The target is the effector-binding domain of a bacterial transcriptional regulator.

Target sequence: MIDTPQIVQTDEQPAAVIHLVVSCAEIVEAMDSAIAEVLSTLAAQGLSPAGPCFSFHRRRPTDTFDFEVGFPVDRPLNPAGRVRMGKLPAAKVARTVYRGGYEGLGTAWGQFCAWIDAEGLNPQDCLWERYVSGPESNPDPATWRTELNRPLVP

The starting design is a 75-residue minibinder with four helices: NNLYSSRKWLRWMRMLELALSGPWFEEAVGHMSREEAERMFERYYERLRELPDSEELRRLKERVIARMERLLEEQ

Backbone model:
Amino acid sequence: MIDTPQIVQTDEQPAAVIHLVVSCAEIVEAMDSAIAEVLSTLAAQGLSPAGPCFSFHRRRPTDTFDFEVGFPVDRPLNPAGRVRMGKLPAAKVARTVYRGGYEGLGTAWGQFCAWIDAEGLNPQDCLWERYVSGPESNPDPATWRTELNRPLVP
Amino acid sequence: NNLYSSRKWLRWMRMLELALSGPWFEEAVGHMSREEAERMFERYYERLRELPDSEELRRLKERVIARMERLLEEQ
Repeated sequence: MIDTPQIVQTDEQPAAVIHLVVSCAEIVEAMDSAIAEVLSTLAAQGLSPAGPCFSFHRRRPTDTFDFEVGFPVDRPLNPAGRVRMGKLPAAKVARTVYRGGYEGLGTAWGQFCAWIDAEGLNPQDCLWERYVSGPESNPDPATWRTELNRPLVP
Repeated sequence: NNLYSSRKWLRWMRMLELALSGPWFEEAVGHMSREEAERMFERYYERLRELPDSEELRRLKERVIARMERLLEEQ
């Protein structure tokens, strides 16, 4: 189930990210590997995530996805391996929270996009998910929260 | 992946379900040929056959397989 969607103005959020351009066949292992590398790189520099993991899709896919995956930070990191400084944008954003297991996430996006259309809003061709809580924090999927963000054209 | 824990299998399964249910995944599959999509899903199915037998993993496996079949039908 999604919360009632809202329009919010976000602030820019610095982040440690890996930029991935990968196919459907590659995305599972690529995301898993990238998340582990970002966390290892932060730890090696004495840094901690300042918030939940996110994935920021820079465009609609073709045969590949083009996205950044990583963690917000409150201090700069030195680039190492694939890890670089990135950010979540300051933007006018349509936002909701999906509550439940990942099997319902596709339906949640569909309902959310239908709301955006019904409100006459004009979304950009990017989006991000923030994994506020998931299997790493609690084994019960009923407790999981995924924030869905669709930047809008001003 | 018996060298690690059942937690590593569960993590992989949940990452797969996240990806299959993520934003625009259906659109991305639509850019693949049917043959490519079939090969990809067969590889995931082969990995799923190796899972330990437990009720939680079995339900998750069945749900993931159903999602992959639906995505292929919509090709």

On the target, the site includes a helical stretch from Cys24 to Ile35, where nonpolar side chains mix with acidic Glu29 and Asp32. It continues across strand and loop residues around Pro61 and Phe65, and reaches a patch formed by Tyr102, Pro135 and Trp144. All structures and binding outcomes here are computational estimates, and none has been measured.

Q: How does the starting design respond to E27L+M40N, in helices 2 and 3?

A: The pair is predicted to be strongly deleterious, and no reliable binding mode emerges. Binder Glu27 forms a salt bridge with target Arg60, while Met40 rests against target Cys24 and Ala25. Leucine removes a charge and asparagine makes a nonpolar contact polar, so either could be responsible.

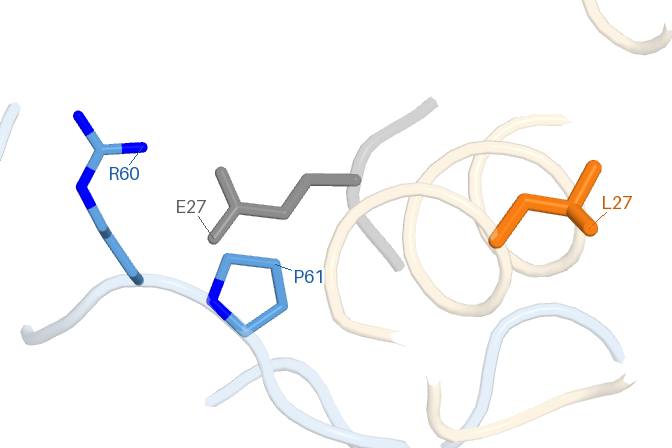
E27L overlaid on the earlier pose near target Arg60 and Pro61, with the old side chain gray, the new one orange and target residues blue. In every panel, a dashed line is a polar contact in that particular model; the text follows the consensus of the predictions, so the two can differ.

Q: What does R47M do in helix 3?

A: It is predicted to be strongly deleterious, leaving the binder's placement uncertain. Binder Arg47 pairs with target Glu29, and methionine, though long and flexible, has no charge to sustain that salt bridge.

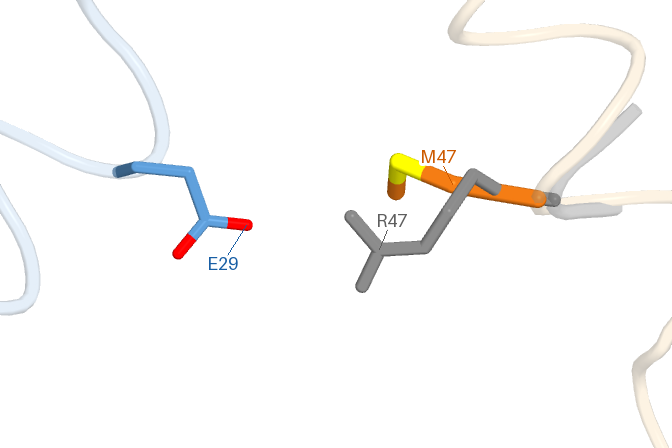
R47M overlaid on the earlier pose beside target Glu29.

Q: What about R11Y+A19G, both in helix 1?

A: This candidate is predicted to be strongly deleterious and yields no trustworthy complex. Tyrosine cannot reproduce binder Arg11's salt bridge to target Asp32. Ala19 only grazes target Ile27 and Val28, but glycine may loosen the helix, so the cause remains open.

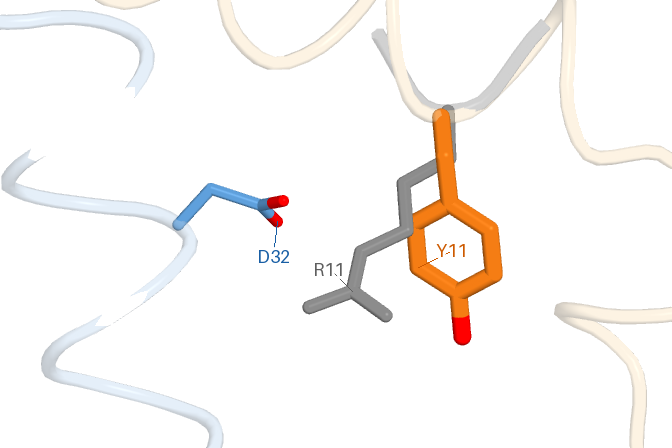
R11Y overlaid on the earlier pose beside target Asp32.

Q: How does R11S+R14S fare in the same helix?

A: The prediction is strongly deleterious, and the binder shifts. Ser11 loses the bridge to target Asp32, and position 14 leaves target Pro135 and Trp144 for Leu105. Some helix 2 contacts also disappear, suggesting that the short serines cannot hold the original arrangement.

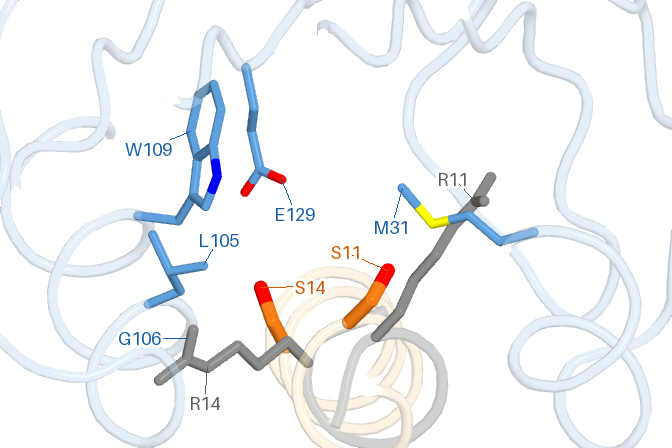
R11S+R14S, with the old binder overlaid on the new pose, near target Met31, Leu105 and Trp109.

Q: What follows from F25W+M40L, in helices 2 and 3?

A: Together they are predicted to be deleterious. Binder Trp25 keeps phenylalanine's contacts with target Cys24 and Phe65 and adds Ile27, while Leu40 keeps methionine's partners. However, binder Tyr44 loses its hydrogen bond to the backbone of target Ala25, perhaps because the new shapes disturb the local fit.

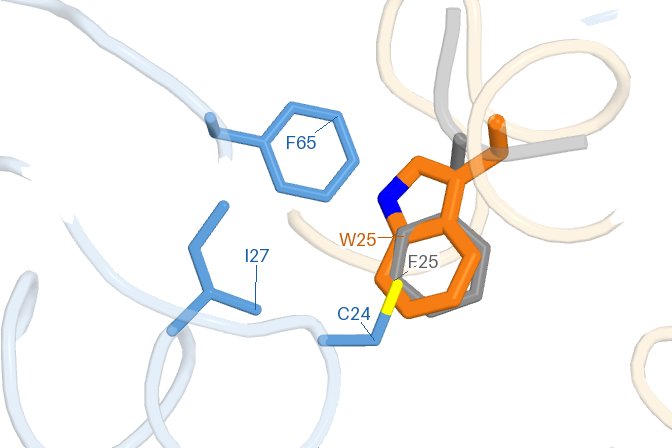
F25W among target Cys24, Ile27 and Phe65.

Q: What is the effect of R47W?

A: Tryptophan here is predicted to be strongly deleterious, with no dependable pose. Like methionine, it cannot form a salt bridge with target Glu29. The shared result suggests that position 47 needs its positive charge.

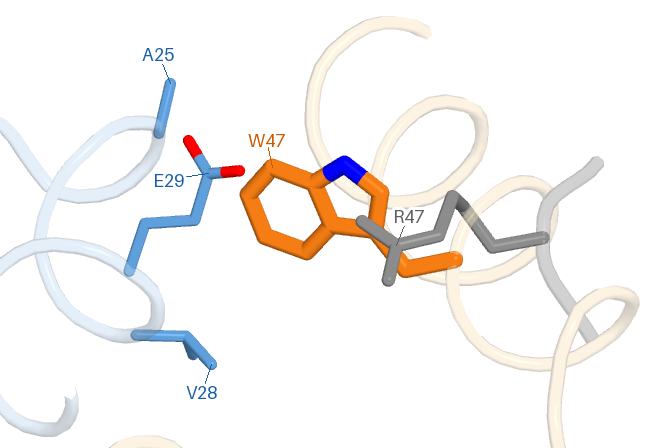
R47W near target Ala25, Val28 and Glu29.

Q: How does R14Y play out in helix 1?

A: It is predicted to be beneficial, and replaces the starting design as the running best. Binder Tyr14 retains arginine's contacts with target Pro135 and Trp144 and adds Tyr102, while binder Trp12 gains target Val28. An aromatic side chain plausibly suits this cluster of rings, where arginine has no salt bridge to lose.

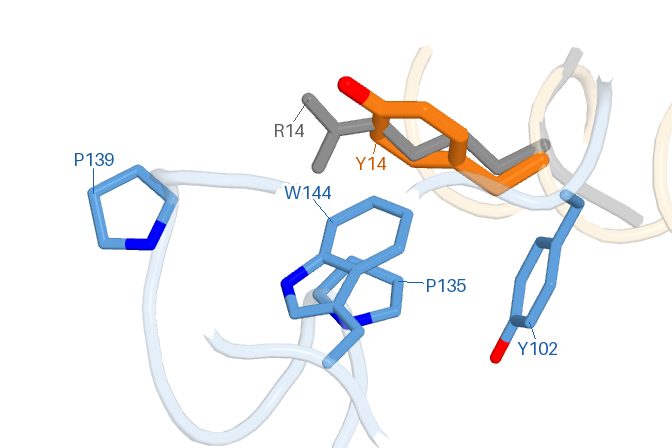
R14Y among target Tyr102, Pro135, Pro139 and Trp144.

Q: What does M32I do in the loop after helix 2?

A: The change is predicted to be neutral and is not kept. Binder Met32 touches target Cys24, whereas isoleucine lies against Asp63, so that particular Cys24 contact seems dispensable.

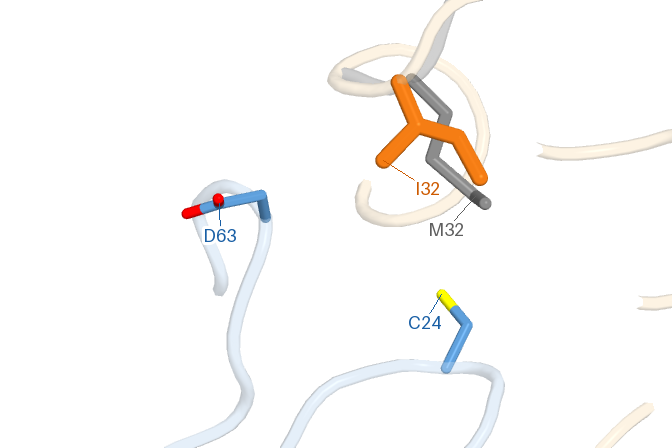
M32I with target Cys24 and Asp63.

Q: And M15T, in helix 1?

A: This too is predicted to be neutral, so Met15 stays. The smaller, more polar threonine still meets target Val28 and Met31 and also touches Asp32, suggesting that methionine's full length is unnecessary.

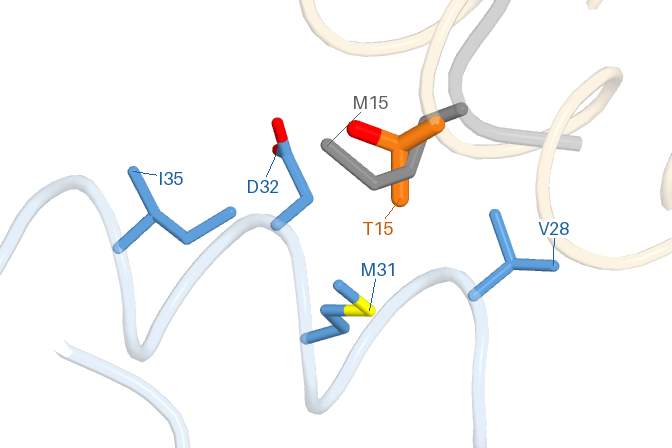
M15T beside target Val28, Met31, Asp32 and Ile35.

Q: What comes of W24L+I65V, in helices 2 and 4?

A: The pair is predicted to be beneficial and joins R14Y in the running best. Binder Leu24 keeps tryptophan's contacts with target His57, Pro61 and Leu127, gives up Arg59 and Cys126, and gains Phe65. Binder Phe25 now reaches target Ile27 and binder Arg43 meets target Ala25, although binder Pro23 loses some packing.

The compact leucine may let helix 2 settle more snugly. Binder position 65 has no lasting target contact before or after, but its contribution cannot be separated out.

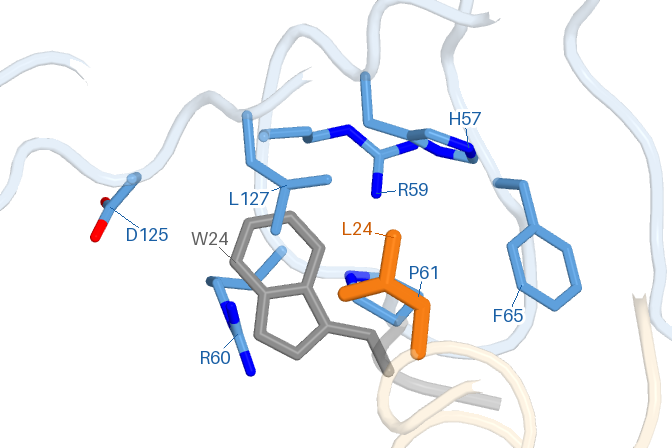
W24L among target His57, Arg59, Pro61, Phe65 and Leu127.

Q: How does the running best respond to Y14F+E17D, in helix 1?

A: These changes are predicted to be strongly deleterious. The binder moves, and both new residues merely brush target Tyr102, losing Tyr14's hold on target Pro135 and Trp144 and Glu17's contact with target Glu103. Binder Trp12 also loses its hydrogen bond to target Glu29. The missing hydroxyl, the shorter and less helix-friendly aspartate, or both could be at fault.

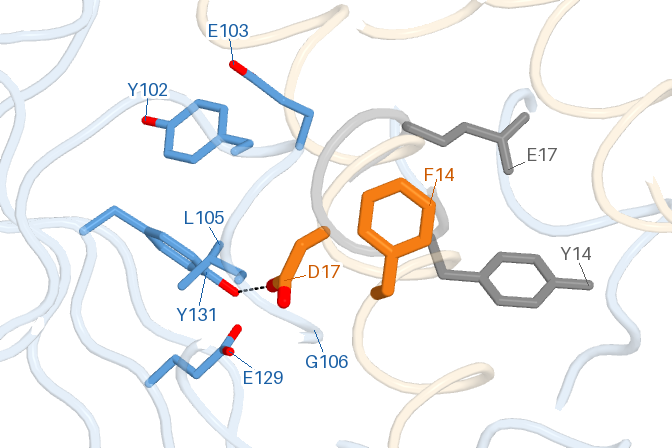
Y14F+E17D, with the old binder overlaid on the new pose, near target Tyr102, Glu103 and Tyr131.

Q: What about E26A+Y44W, in helices 2 and 3?

A: The predicted effect is neutral, and neither is carried forward. Binder position 26 stays clear of the target. Tyr44 hydrogen-bonds to the backbone of target Cys24 and Ala25 and leans on Ala25 and Val28, whereas tryptophan keeps only the Ala25 packing. Its broad ring may compensate for the lost bonds.

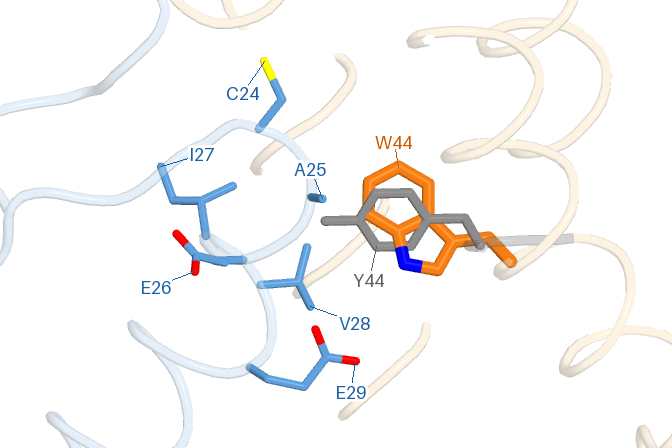
Y44W along target Cys24 to Glu29.

Q: What happens with F25A, in helix 2?

A: Alanine is predicted to be strongly deleterious, and the binder cannot be placed with confidence. Its Phe25 ring nestles against target Cys24, Ile27 and Phe65, and a methyl group probably leaves that hydrophobic space unfilled.

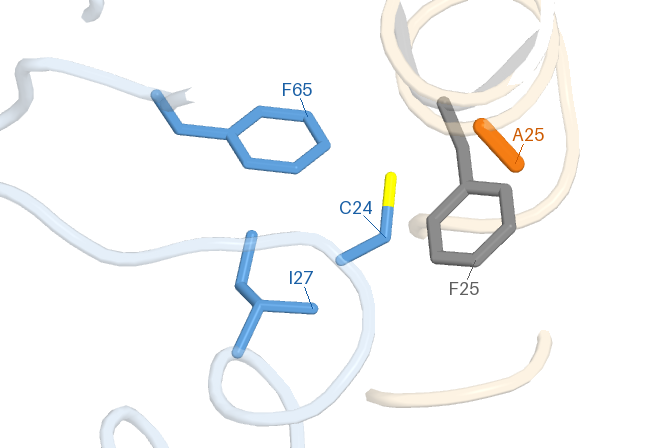
F25A overlaid on the earlier pose among target Cys24, Ile27 and Phe65.

Q: How does the combination M32I+Y44W behave?

A: It is predicted to be neutral, leaving the running best unchanged. Binder Ile32 again trades target Cys24 for Asp63, and Trp44 retains only target Ala25. Binder His31 loses its hydrogen bond to the backbone of target Pro61 but gains contact with Asp63, so these surroundings appear adaptable.

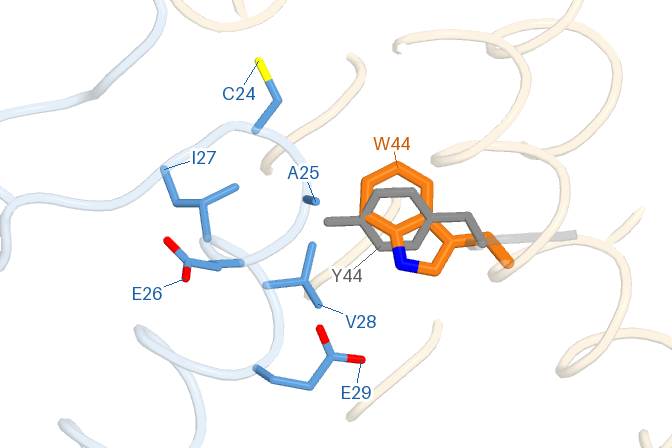
Y44W beside target Cys24, Ala25 and Val28.

Q: What results from L18I+V29F, in helices 1 and 2?

A: This candidate is predicted to be deleterious. Binder Ile18 keeps leucine's contacts with target Tyr102 and Tyr131 and adds Leu105, while position 29 only skims target Cys24 either way. The cost may be indirect, since binder His31 and Tyr44 lose hydrogen bonds to the target backbone at Pro61 and Ala25.

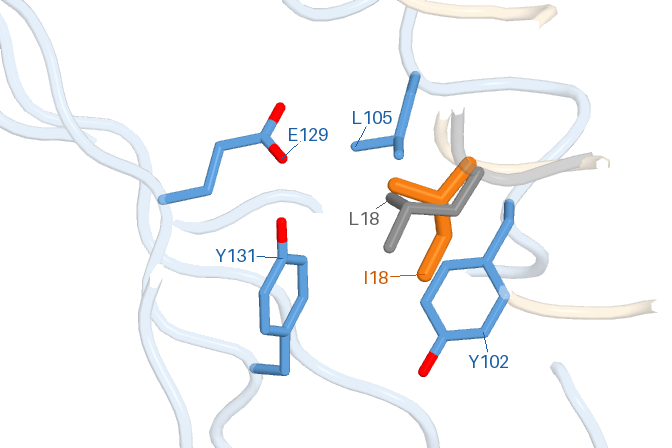
L18I among target Tyr102, Leu105, Glu129 and Tyr131.

Q: How does Y44A fare in helix 3?

A: It is predicted to be strongly deleterious. Alanine loses tyrosine's hydrogen bonds and all its packing around target Ala25, and binder His31 and Arg43 lose contacts too. Since tryptophan is tolerated without those bonds, a large ring seems to be the main requirement here.

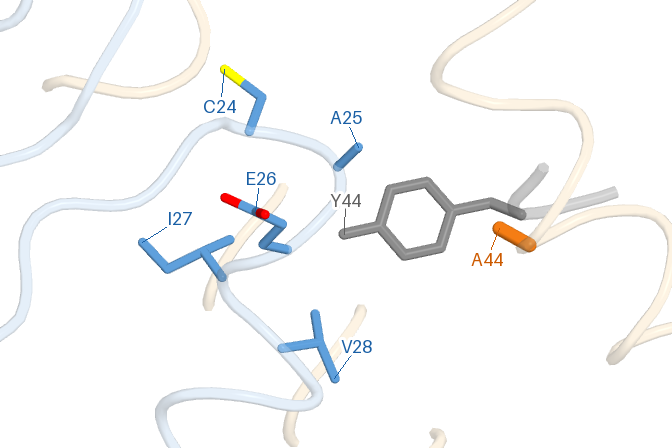
Y44A along target Cys24 to Val28.

Q: What is the effect of E17Q+M32L?

A: The two are predicted to be strongly deleterious together. Glutamine removes the like-charge pairing of binder Glu17 with target Glu103, but also their packing, and binder Tyr14 loses target Tyr102. In the binder's loop, Leu32 leaves target Cys24 and scarcely reaches Asp63. Relieving an apparent repulsion thus guarantees nothing, though neither change can be blamed alone.

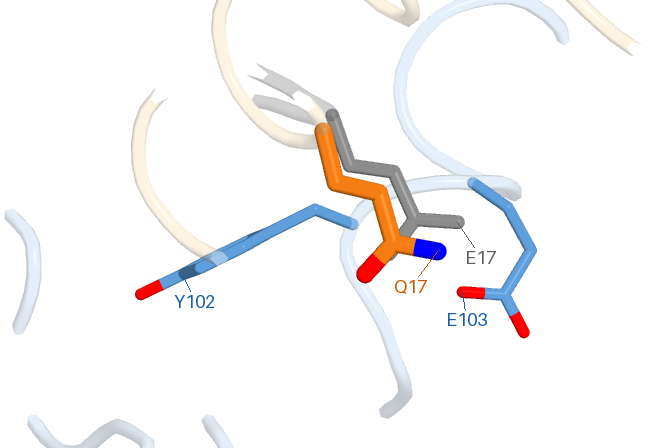
E17Q beside target Tyr102 and Glu103.

Q: What does M40I do in helix 3?

A: Isoleucine is predicted to be neutral and is not adopted. It covers target Cys24 and Ala25 as methionine does, although binder Arg43 slips off Ala25. Another hydrophobic side chain can apparently serve here.

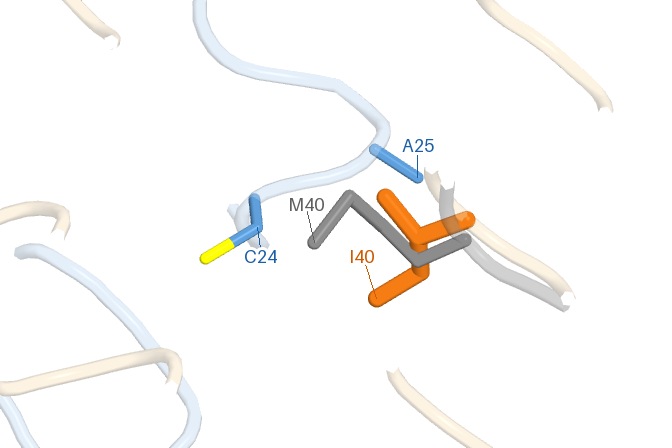
M40I beside target Cys24 and Ala25.

Q: What comes of R11K+E17P, in helix 1?

A: The pair is predicted to be strongly deleterious, with no convincing bound arrangement. Lysine keeps the charge facing target Asp32 but alters its reach and geometry. Proline removes the side chain lying against target Tyr102 and Glu103 and tends to break helices, making it a plausible but unproven cause.

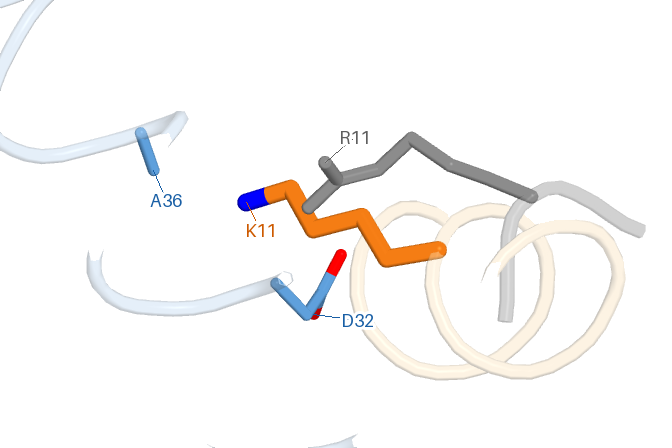
R11K overlaid on the earlier pose near target Asp32 and Ala36.

The best design overall carries R14Y+W24L+I65V, has a confidently modelled interface and is predicted to bind better than the start.

Final sequence: NNLYSSRKWLRWMYMLELALSGPLFEEAVGHMSREEAERMFERYYERLRELPDSEELRRLKERVVARMERLLEEQ

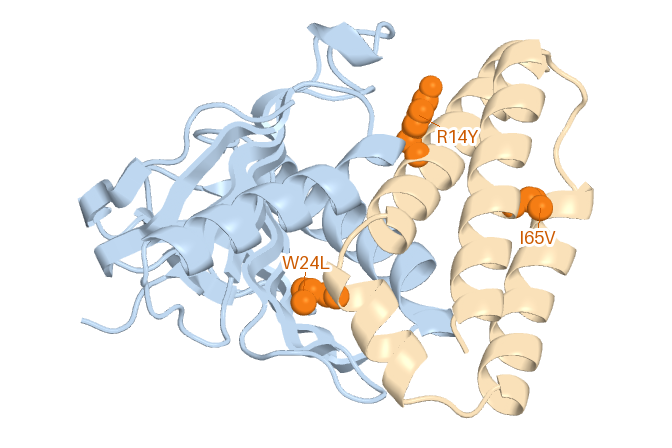
The final complex, with the target pale blue, the binder pale orange and the side chains changed by R14Y+W24L+I65V as orange spheres.

For this target, the predictions favor hydrophobic packing supported by matched charges. On the binder, that means tyrosine at 14 against target Tyr102, Pro135 and Trp144, phenylalanine at 25 against target Cys24, Ile27 and Phe65, a large aromatic at 44 over target Ala25, and arginine at 47 opposite target Glu29. With less certainty, because the evidence comes from paired changes, they favor leucine at 24 along with Val65, and keeping Glu17, Leu18 and the salt bridges from binder Arg11 and Glu27 to target Asp32 and Arg60.

Binder positions 15, 32 and 40 allow some variation, accepting threonine, isoleucine and isoleucine respectively without predicted gain. The predictions argue against removing the charge at 47 or cutting the rings at 25 and 44 down to alanine, and more tentatively against putting glycine or proline in helix 1. They also give no automatic reward for an added contact, which can come at the expense of the fit elsewhere.